Minibinder variants against a CMP/dCMP-type deaminase domain-containing protein

Target sequence: MAAPSPFLFEKRKGQGKERQGVQIPVGPLMRHLSGDEEEKARGYFAKAAEAASKSACERAKCGSVIVKEDRVIGSGCNGPPQNLEEQRRCSNSKDAYHKKVTDKTCCVHAEQRAIMAALRENPGKIAGSTLYFVRLNNDGTQAPAGRPYCTICSKMALDAGIAEFVLWHEKGMAAYETGEYNALSFQYGE

Starting binder sequence: QTRTIGELTDADLARYLDSLKAHIELGHAEETRPPIRALGLTEDDLKNYDRNDPASRQRMIDKLRQ

Predicted complex (target, then binder):
């Protein structure tokens, strides 16, 4: 998992000009969705947006659904733990926390809540499932996704056996294999 | 899990090429530059690649296997 790119691994020794030693990932890779996959994804993004509309987060309302065998097995939106107002820390400057404080945000992520819901409500179904994520604009419409960035969510998804993350970028919908999403998240901003 | 080019089938290579092309289509071309450089491809190779055209797919696979 320490490779510099999810698309290839270079040979560690003997770096001649030839590409014989270049390592290429085997297995599912990111796809640009079209046709029937795109149509189904529109429906699941709508369900994720519905979940996002319930978010208590003051900065960005996010929603996620997890799907297995064409059925939502878990959903969630972001917000302070248990939606407790005493756990809200949105107004705190991140600079006020010591550098060792991990995850200076107060909200549980929509993906984390969807994973917990799927494990609680549909134990045994999460392996091989697909996670959809959306953030809402202030007017409640779906915002285009940026590139993969959440290492915390993708590590949980990997451990849970989720097969893919689906994001709706400005130029189209992408299904990322979960390990690829995780690797890209560690490379965010590079 | 990874494999070298010689260990992969044409179908595996096509899947990999299709994923590189998808990154370009989605506006994420920067992520493809290290792999295309390492594989001896150019950005024009991927821009011209048509995954719906068997001849285009075969030309790209042949280039990878050089």
């Amino acid at each position: 998992m320490a490779a510099p790119s999810p698309f290839l691994f270079e040979k560690r020794k003997g770096q001649g000009k030839e590409r014989q030693g270049v390592q290429i990932p085997v297995g599912p890779l990111m796809r640009h969705l079209s046709g029937d996959e795109e149509e189904k994804a529109r429906g699941y993004f709508a369900k994720a947006a519905e979940a996002a509309s319930k978010s208590a987060c003051e900065r960005a309302k996010c929603g996620s659904v997890i799907v297995k065998e064409d059925r939502v097995i878990g959903s969630g939106c972001n917000g302070p733990p248990q939606n407790l107002e005493e756990q809200r820390r949105c107004s705190n400057s991140k600079d006020a926390y010591h550098k060792k404080v991990t995850d200076k945000t107060c909200c549980v992520h929509a993906e984390q809540r969807a994973i917990m819901a799927a494990l609680r409500e549909n134990p045994g179904k999460i392996a091989g499932s697909t996670l959809y994520f959306v953030r809402l604009n202030n007017d409640g419409t779906q915002a285009p996704a940026g590139r993969p960035y959440c290492t915390i969510c993708s590590k949980m998804a990997l451990d849970a056996g989720i097969a893919e993350f689906v994001l709706w970028h400005e130029k189209g919908m992408a299904a990322y294999e979960t390990g690829e999403y995780n690797a890209l998240s560690f490379q965010y901003g590079e | 899990q990874t494999r070298t080019i010689g260990e992969l089938t044409d179908a595996d290579l096509a899947r990999y090429l299709d994923s590189l092309k998808a990154h370009i289509e989605l506006g994420h071309a920067e992520e493809t530059r290290p792999p295309i450089r390492a594989l001896g491809l150019t950005e024009d190779d991927l821009k011209n690649y048509d995954r719906n055209d068997p001849a285009s797919r075969q030309r790209m696979i042949d280039k990878l296997r050089q």

All structures and binding outcomes here are computed predictions, not measurements.

Step 1. The substitution H to R at position 23, in the binder's first helix, was predicted to be helpful. The histidine had rested against target F7 and M30. Arginine gave up F7, kept M30 and formed a salt bridge with target E180, which suggested that a long, positive side chain suited this acidic neighbour. The variant became the template, the running best on which further substitutions were made.

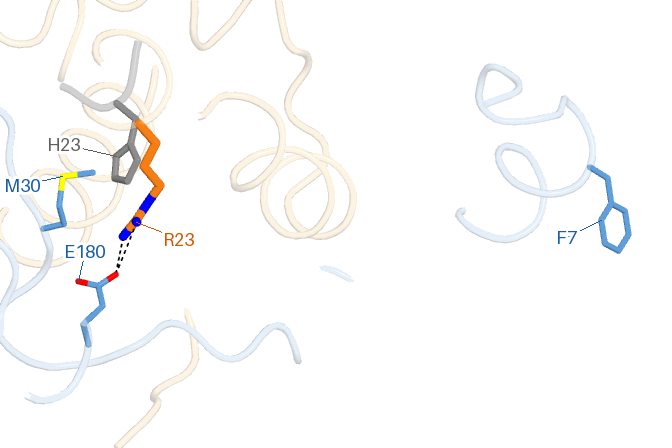
Binder H to R at position 23, with the old side chain in gray, the new one in orange, and target F7, M30 and E180 in blue. Throughout, dashed lines are the polar contacts of just the one model drawn; the text counts only contacts that most of the models share.

Step 2. With H to I at position 28 in helix 2 and R to Q at position 65 in helix 4, the design ranked lower than the template. Isoleucine kept the histidine's contact with target H169 but lost R147, while Q65 only grazed the target. Binder A22 and E25 also stopped packing against target H32. A looser fit along these target loops may have been the cost, and neither substitution was kept.

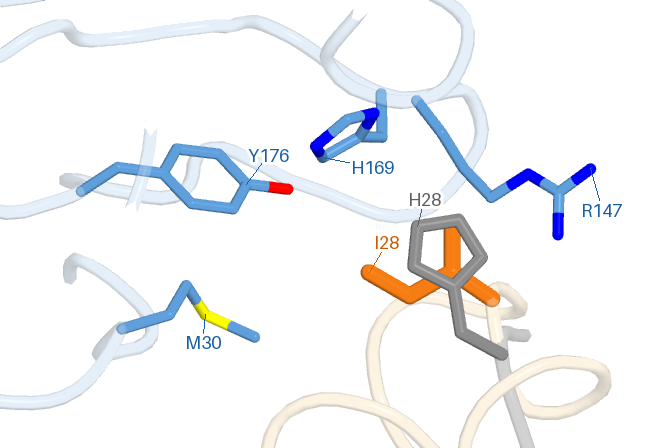
Binder H to I at position 28, with target M30, R147, H169 and Y176.

Step 3. R to Y at position 3 in the binder's strand, together with L to Y at position 64 in helix 4, was predicted to be very harmful. In the template, R3 made a backbone hydrogen bond with target I24 and lay against V26, whereas L64 only brushed target R19. The variant could not be placed reliably on the target, so contacts could not show which tyrosine was responsible. Both were dropped.

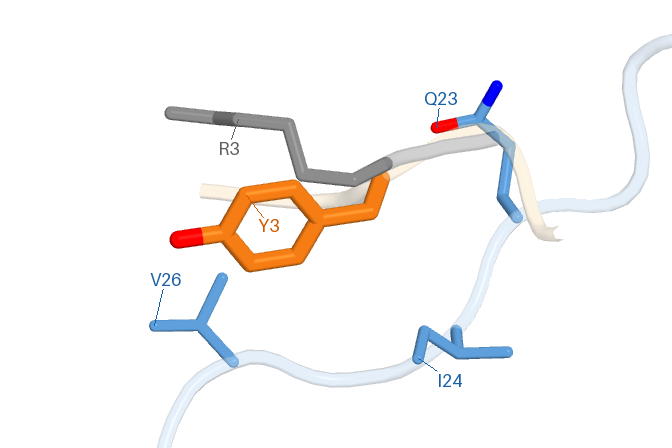
Binder R to Y at position 3, with target Q23, I24 and V26.

Step 4. Q to I at position 1, the binder's N terminus, was paired with R to A at position 23, and the predicted effect was negative. Position 1 kept its backbone hydrogen bond to target V26. Alanine at 23 touched target F7 but lost both the M30 packing and the E180 salt bridge, the likelier cause given step 1. The template kept Q1 and R23.

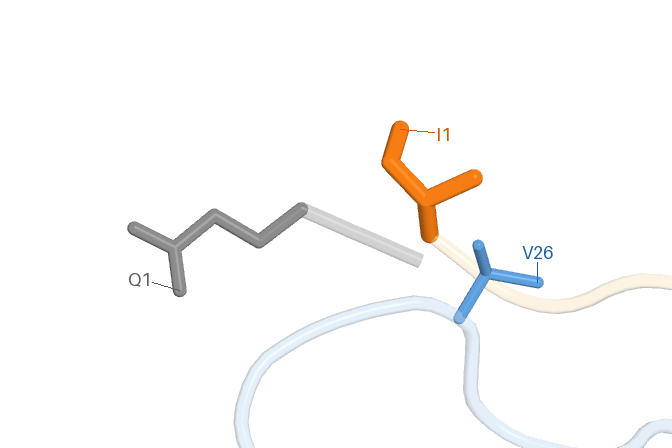
Binder Q to I at position 1, with target V26.

Step 5. H to N at position 28 and L to W at position 39, both in helix 2, were together predicted to be harmless, ranking about level with the template. Asparagine lost target H169 and retained only a faint contact with R147. Tryptophan traded target V22 for I24 and P25, and hydrogen bonded to the P25 backbone. A gain may have offset a loss, or neither mattered much. The template was unchanged.

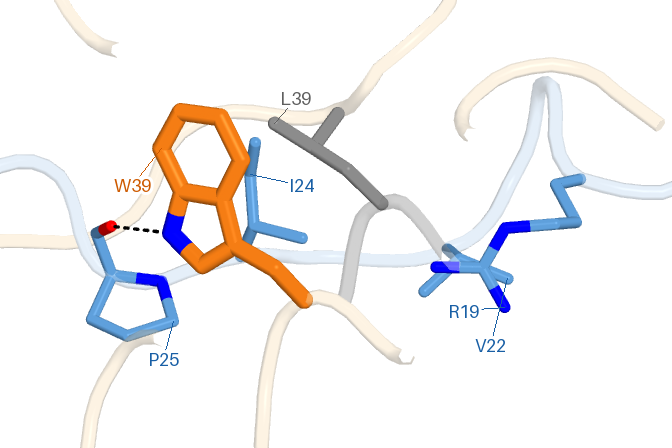
Binder L to W at position 39, with target R19, V22, I24 and P25.

Step 6. The variant with S to R at position 19 in helix 1 and A to Q at position 38 in helix 2 ranked far lower and was set aside. Binder S19 had fitted against target L29 and hydrogen bonded to the M30 backbone, and A38 had touched target V22. No dependable binding arrangement emerged, perhaps because one or both sites lacked room for a longer side chain.

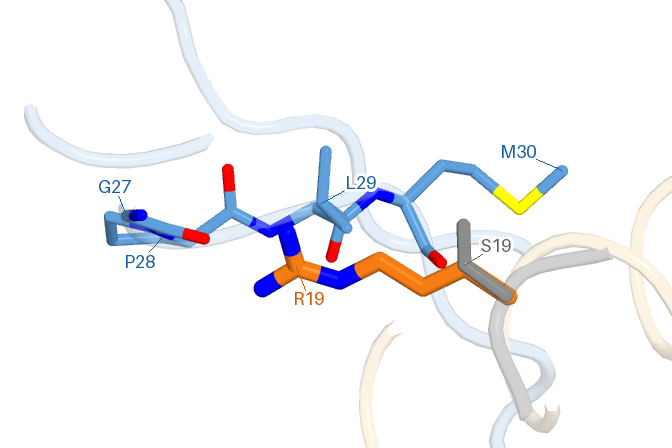
Binder S to R at position 19, overlaid on the template's pose, with target G27, P28, L29 and M30.

Step 7. L to Y at position 8, in the loop before helix 1, and L to W at position 64 gave a design predicted to bind much more weakly. Binder L8 had packed against target I24, and L64 had sat at the edge of target R19. The new complex was too uncertain to interpret. As in step 3, added aromatic bulk was a possible cause, and both leucines stayed.

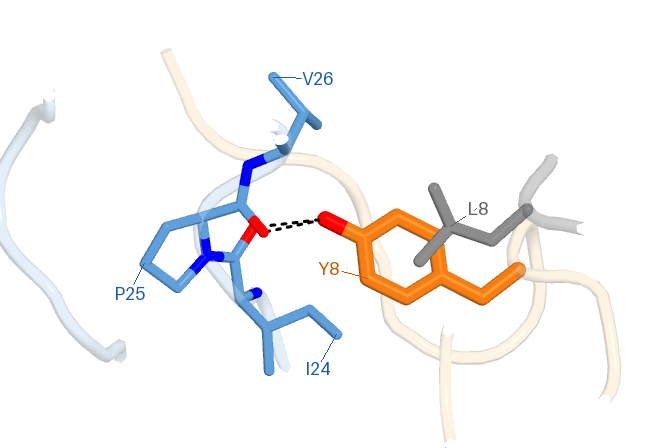
Binder L to Y at position 8, with target I24, P25 and V26.

Step 8. For S to W at position 19 and A to S at position 22, both in helix 1, the predicted effect was strongly negative. Binder A22 had nestled against target M30, R31 and H32, a turn away from where S19 met L29. The variant had no trustworthy pose and was discarded. Together with step 6, this suggested that the helix lay too close to the target loop for a large residue at 19, although neither step changed that position alone.

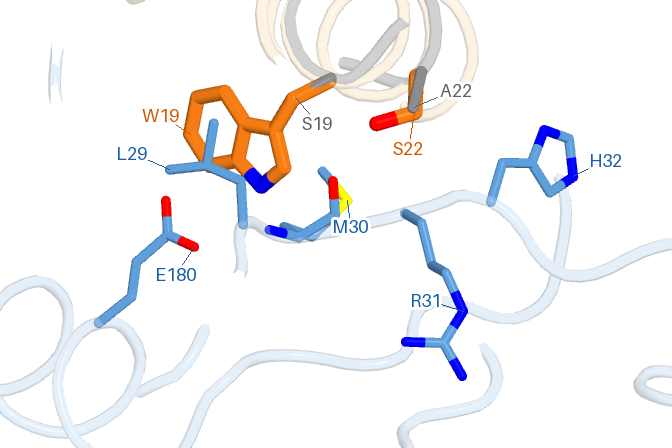
Binder S to W at position 19 and A to S at position 22, overlaid on the template's pose, with target L29, M30, R31, H32 and E180.

Step 9. I to S at position 5, in the loop after the strand, was predicted to be harmful. Isoleucine had packed against target R19, and with serine the binder's placement became uncertain. The small polar side chain probably could not replace the nonpolar surface that isoleucine offered the arginine. I5 remained in the template.

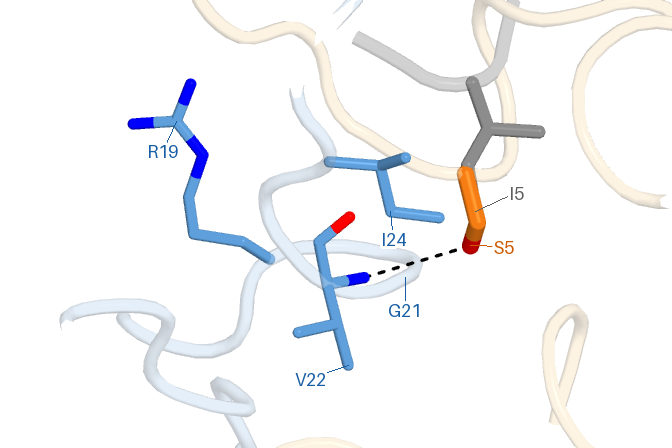
Binder I to S at position 5, with target R19, G21, V22 and I24.

Step 10. Combining L to F at position 8 with A to W at position 38 gave a design that ranked lower. Phenylalanine kept target I24 and also reached V26, while position 38 exchanged target V22 for R12. Binder I5 gained a backbone hydrogen bond to target Q20, but binder K63 lost its own to R19. The rings may have shifted the binder unfavorably despite the new contacts, and neither was retained.

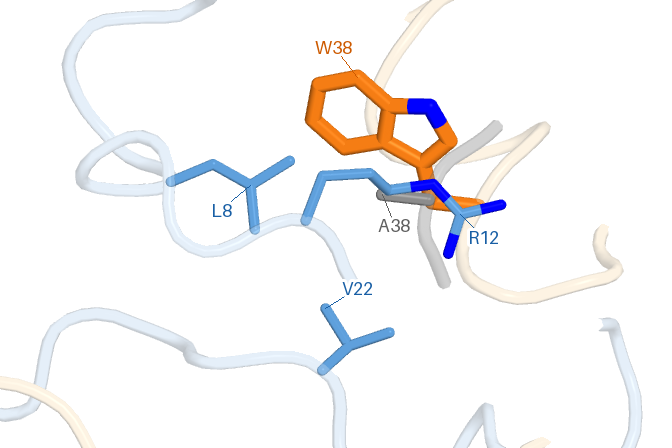
Binder A to W at position 38, with target L8, R12 and V22.

Step 11. With L to A at position 8 and R to N at position 51, both in loops, the design was predicted to bind much more tightly. Alanine scarcely reached target I24, and position 51 lost a marginal contact with target H32. However, the backbone of binder I5 now hydrogen bonded to the backbones of target Q20 and V22, and binder G6 paired with Q20 too. A smaller residue at 8 plausibly let the main chains draw together, though a contribution from N51 could not be excluded. This became the template.

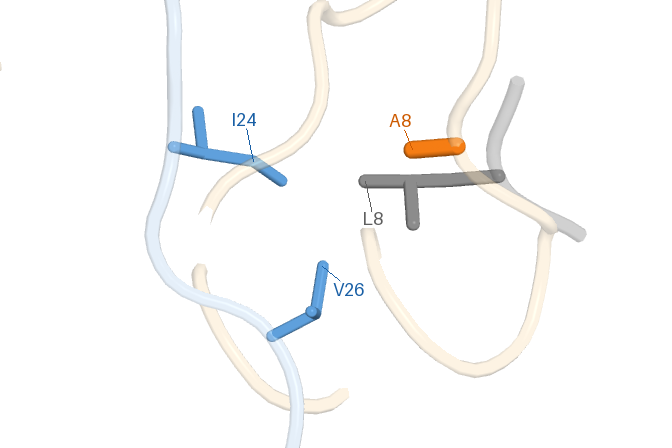
Binder L to A at position 8, with target I24 and V26.

Step 12. R to Q at position 3 and R to H at position 65 had a negative predicted effect. Glutamine preserved the backbone bond to target I24 and the packing against V26, and histidine gained a hydrogen bond to target Q20. Binder D12 lost its contact with target V26, but overall the contacts did not clearly explain the decline. Both arginines were kept.

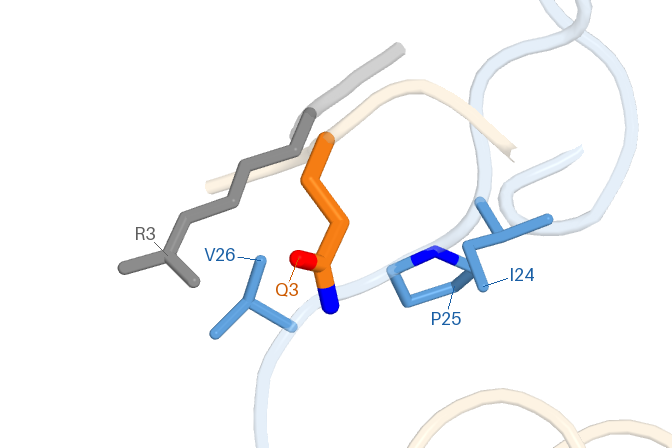
Binder R to Q at position 3, with target I24, P25 and V26.

Step 13. R to Y at position 3, with L to A at position 26 in helix 1, ranked far lower and was not adopted. Binder L26 had spanned target M30, H32, G172 and A174, a patch that alanine would probably leave underfilled. The variant gave no reliable complex, but neither had the other tyrosine variant at position 3, so the loss could not be assigned to position 26 alone.

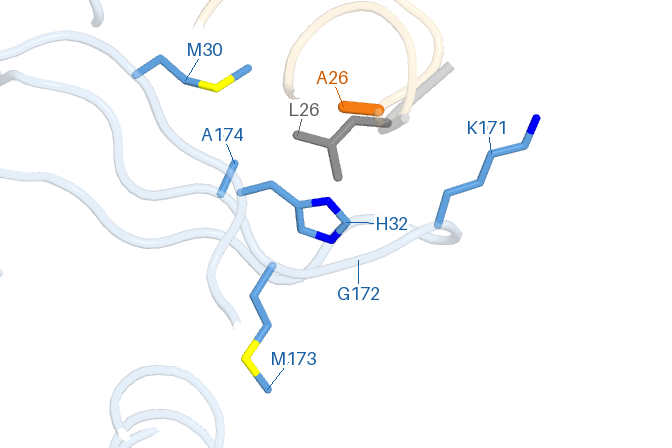
Binder L to A at position 26, overlaid on the template's pose, with target M30, H32, K171, G172, M173 and A174.

Step 14. I to V at position 5 and H to Y at position 28 were together predicted to be helpful. Valine kept the isoleucine's packing and backbone bonds and added packing against target V22. Tyrosine retained target R147, reached M30 and Y176, and hydrogen bonded to Y176, a reach that a longer, hydroxyl-tipped aromatic side chain allows. New hydrogen bonds also joined binder T4 to the target Q20 backbone, and the binder G27 backbone to target R147. Both substitutions entered the template.

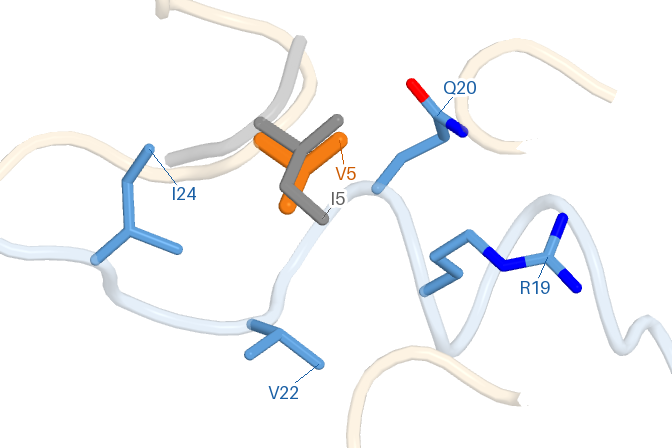
Binder I to V at position 5, with target R19, Q20, V22 and I24.

Step 15. R to E at position 65 and Q to E at position 66, at the binder's C terminus, were predicted to be harmless, with about the same rank. Both positions only skimmed the target's helix around G16 to Q20, before and after, which may explain why the added negative charge mattered little. The template stayed as it was.

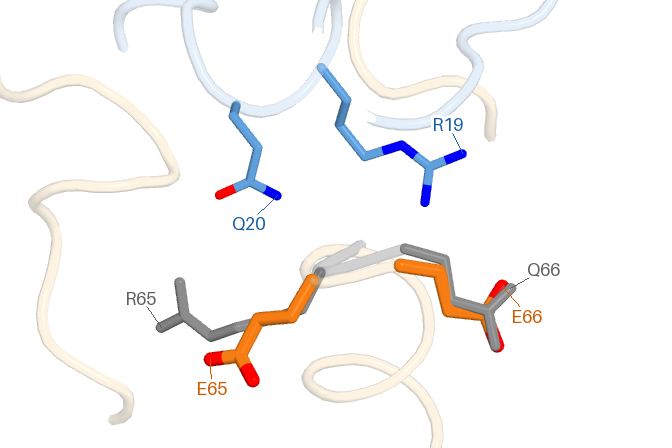
Binder R to E at position 65 and Q to E at position 66, with target R19 and Q20.

Step 16. After Y to A at position 28, the design was predicted to bind more weakly. Alanine made none of the tyrosine's contacts with target M30, R147 and Y176, and the bond from binder G27 to R147 disappeared as well. This single substitution showed that the tyrosine contributed to the prediction in its own right, and Y28 was kept.

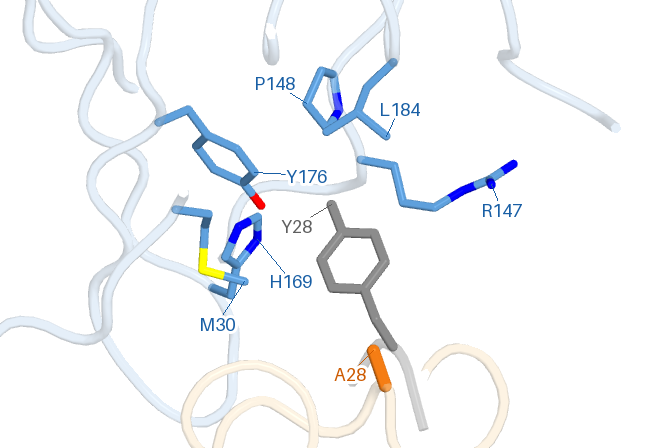
Binder Y to A at position 28, with target M30, R147, P148, H169, Y176 and L184.

Step 17. The predicted effect of L to E at position 64 was roughly neutral. Glutamate replaced the leucine's packing against target R19 with a salt bridge, and the backbone bond to target Q20 persisted. Arginine offers both a hydrocarbon stem and a charged tip, so one interaction may simply have stood in for the other. The template retained L64.

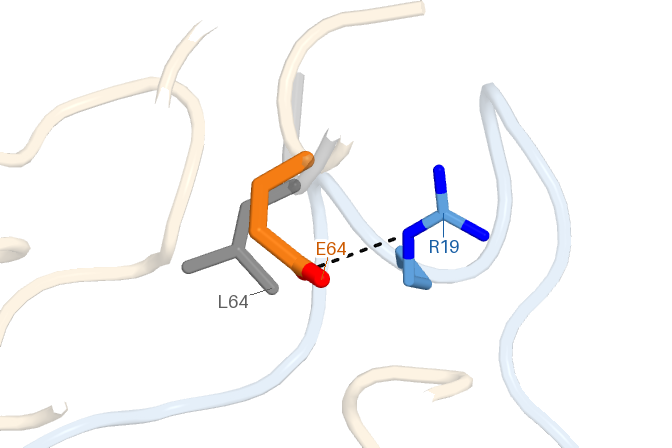
Binder L to E at position 64, with target R19.

Step 18. Q to L at position 66 was predicted to be very harmful. Glutamine had lightly touched target G16, K17, R19 and Q20, and leucine grazed only R19 and Q20. Elsewhere, binder G27 lost its bond to target R147 and binder Y28 its packing against Y176. A nonpolar terminus may have suited this polar surface less well than glutamine or glutamate, but the local contacts did not explain the size of the drop. The substitution was dropped.

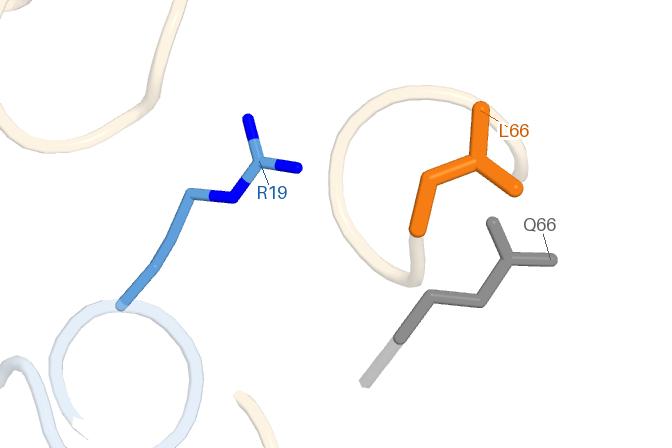
Binder Q to L at position 66, with target R19.

The best design overall was the template from step 14, which ranked far higher than the start. Its substituted residues were V5, A8, R23, Y28 and N51.

Final binder sequence: QTRTVGEATDADLARYLDSLKARIELGYAEETRPPIRALGLTEDDLKNYDNNDPASRQRMIDKLRQ

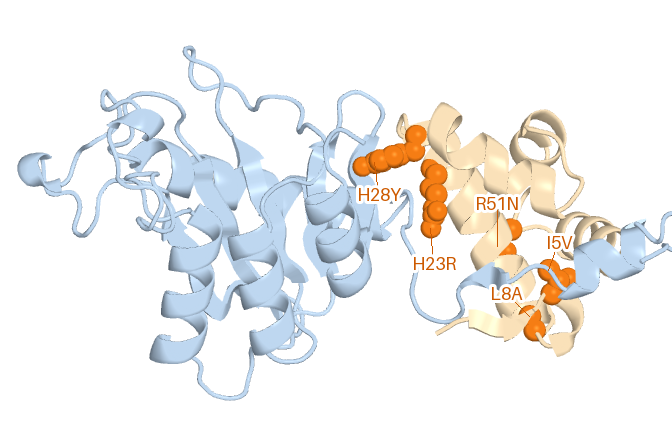
The whole final complex, with the target in pale blue, the binder in pale orange, and side chains that differ from the start as orange spheres.

Against this target, the predictions favored a binder whose residues 1 to 6 paired their backbone with the target stretch from Q20 to V26. That arrangement fared best with a branched nonpolar residue at binder position 5 and, judging from paired substitutions, arginine at 3 and a small residue at 8. Along helix 1 and the start of helix 2, they favored a long positive side chain at 23 for target E180, and tyrosine at 28 for target M30, R147 and Y176. The best design also kept small residues at 19 and 22 against the target's L29 to H32 loop, and leucine at 26 against target H32, G172 and A174.

Acidic residues were tolerated at binder positions 64 to 66 but brought no predicted gain. The predictions argued against serine at 5, alanine at 28 and especially leucine at 66. Less certainly, because each came with another substitution, they also disfavored aromatic rings at 3, 8 and 64, large side chains at 19 and 38, and alanine at 23 or 26.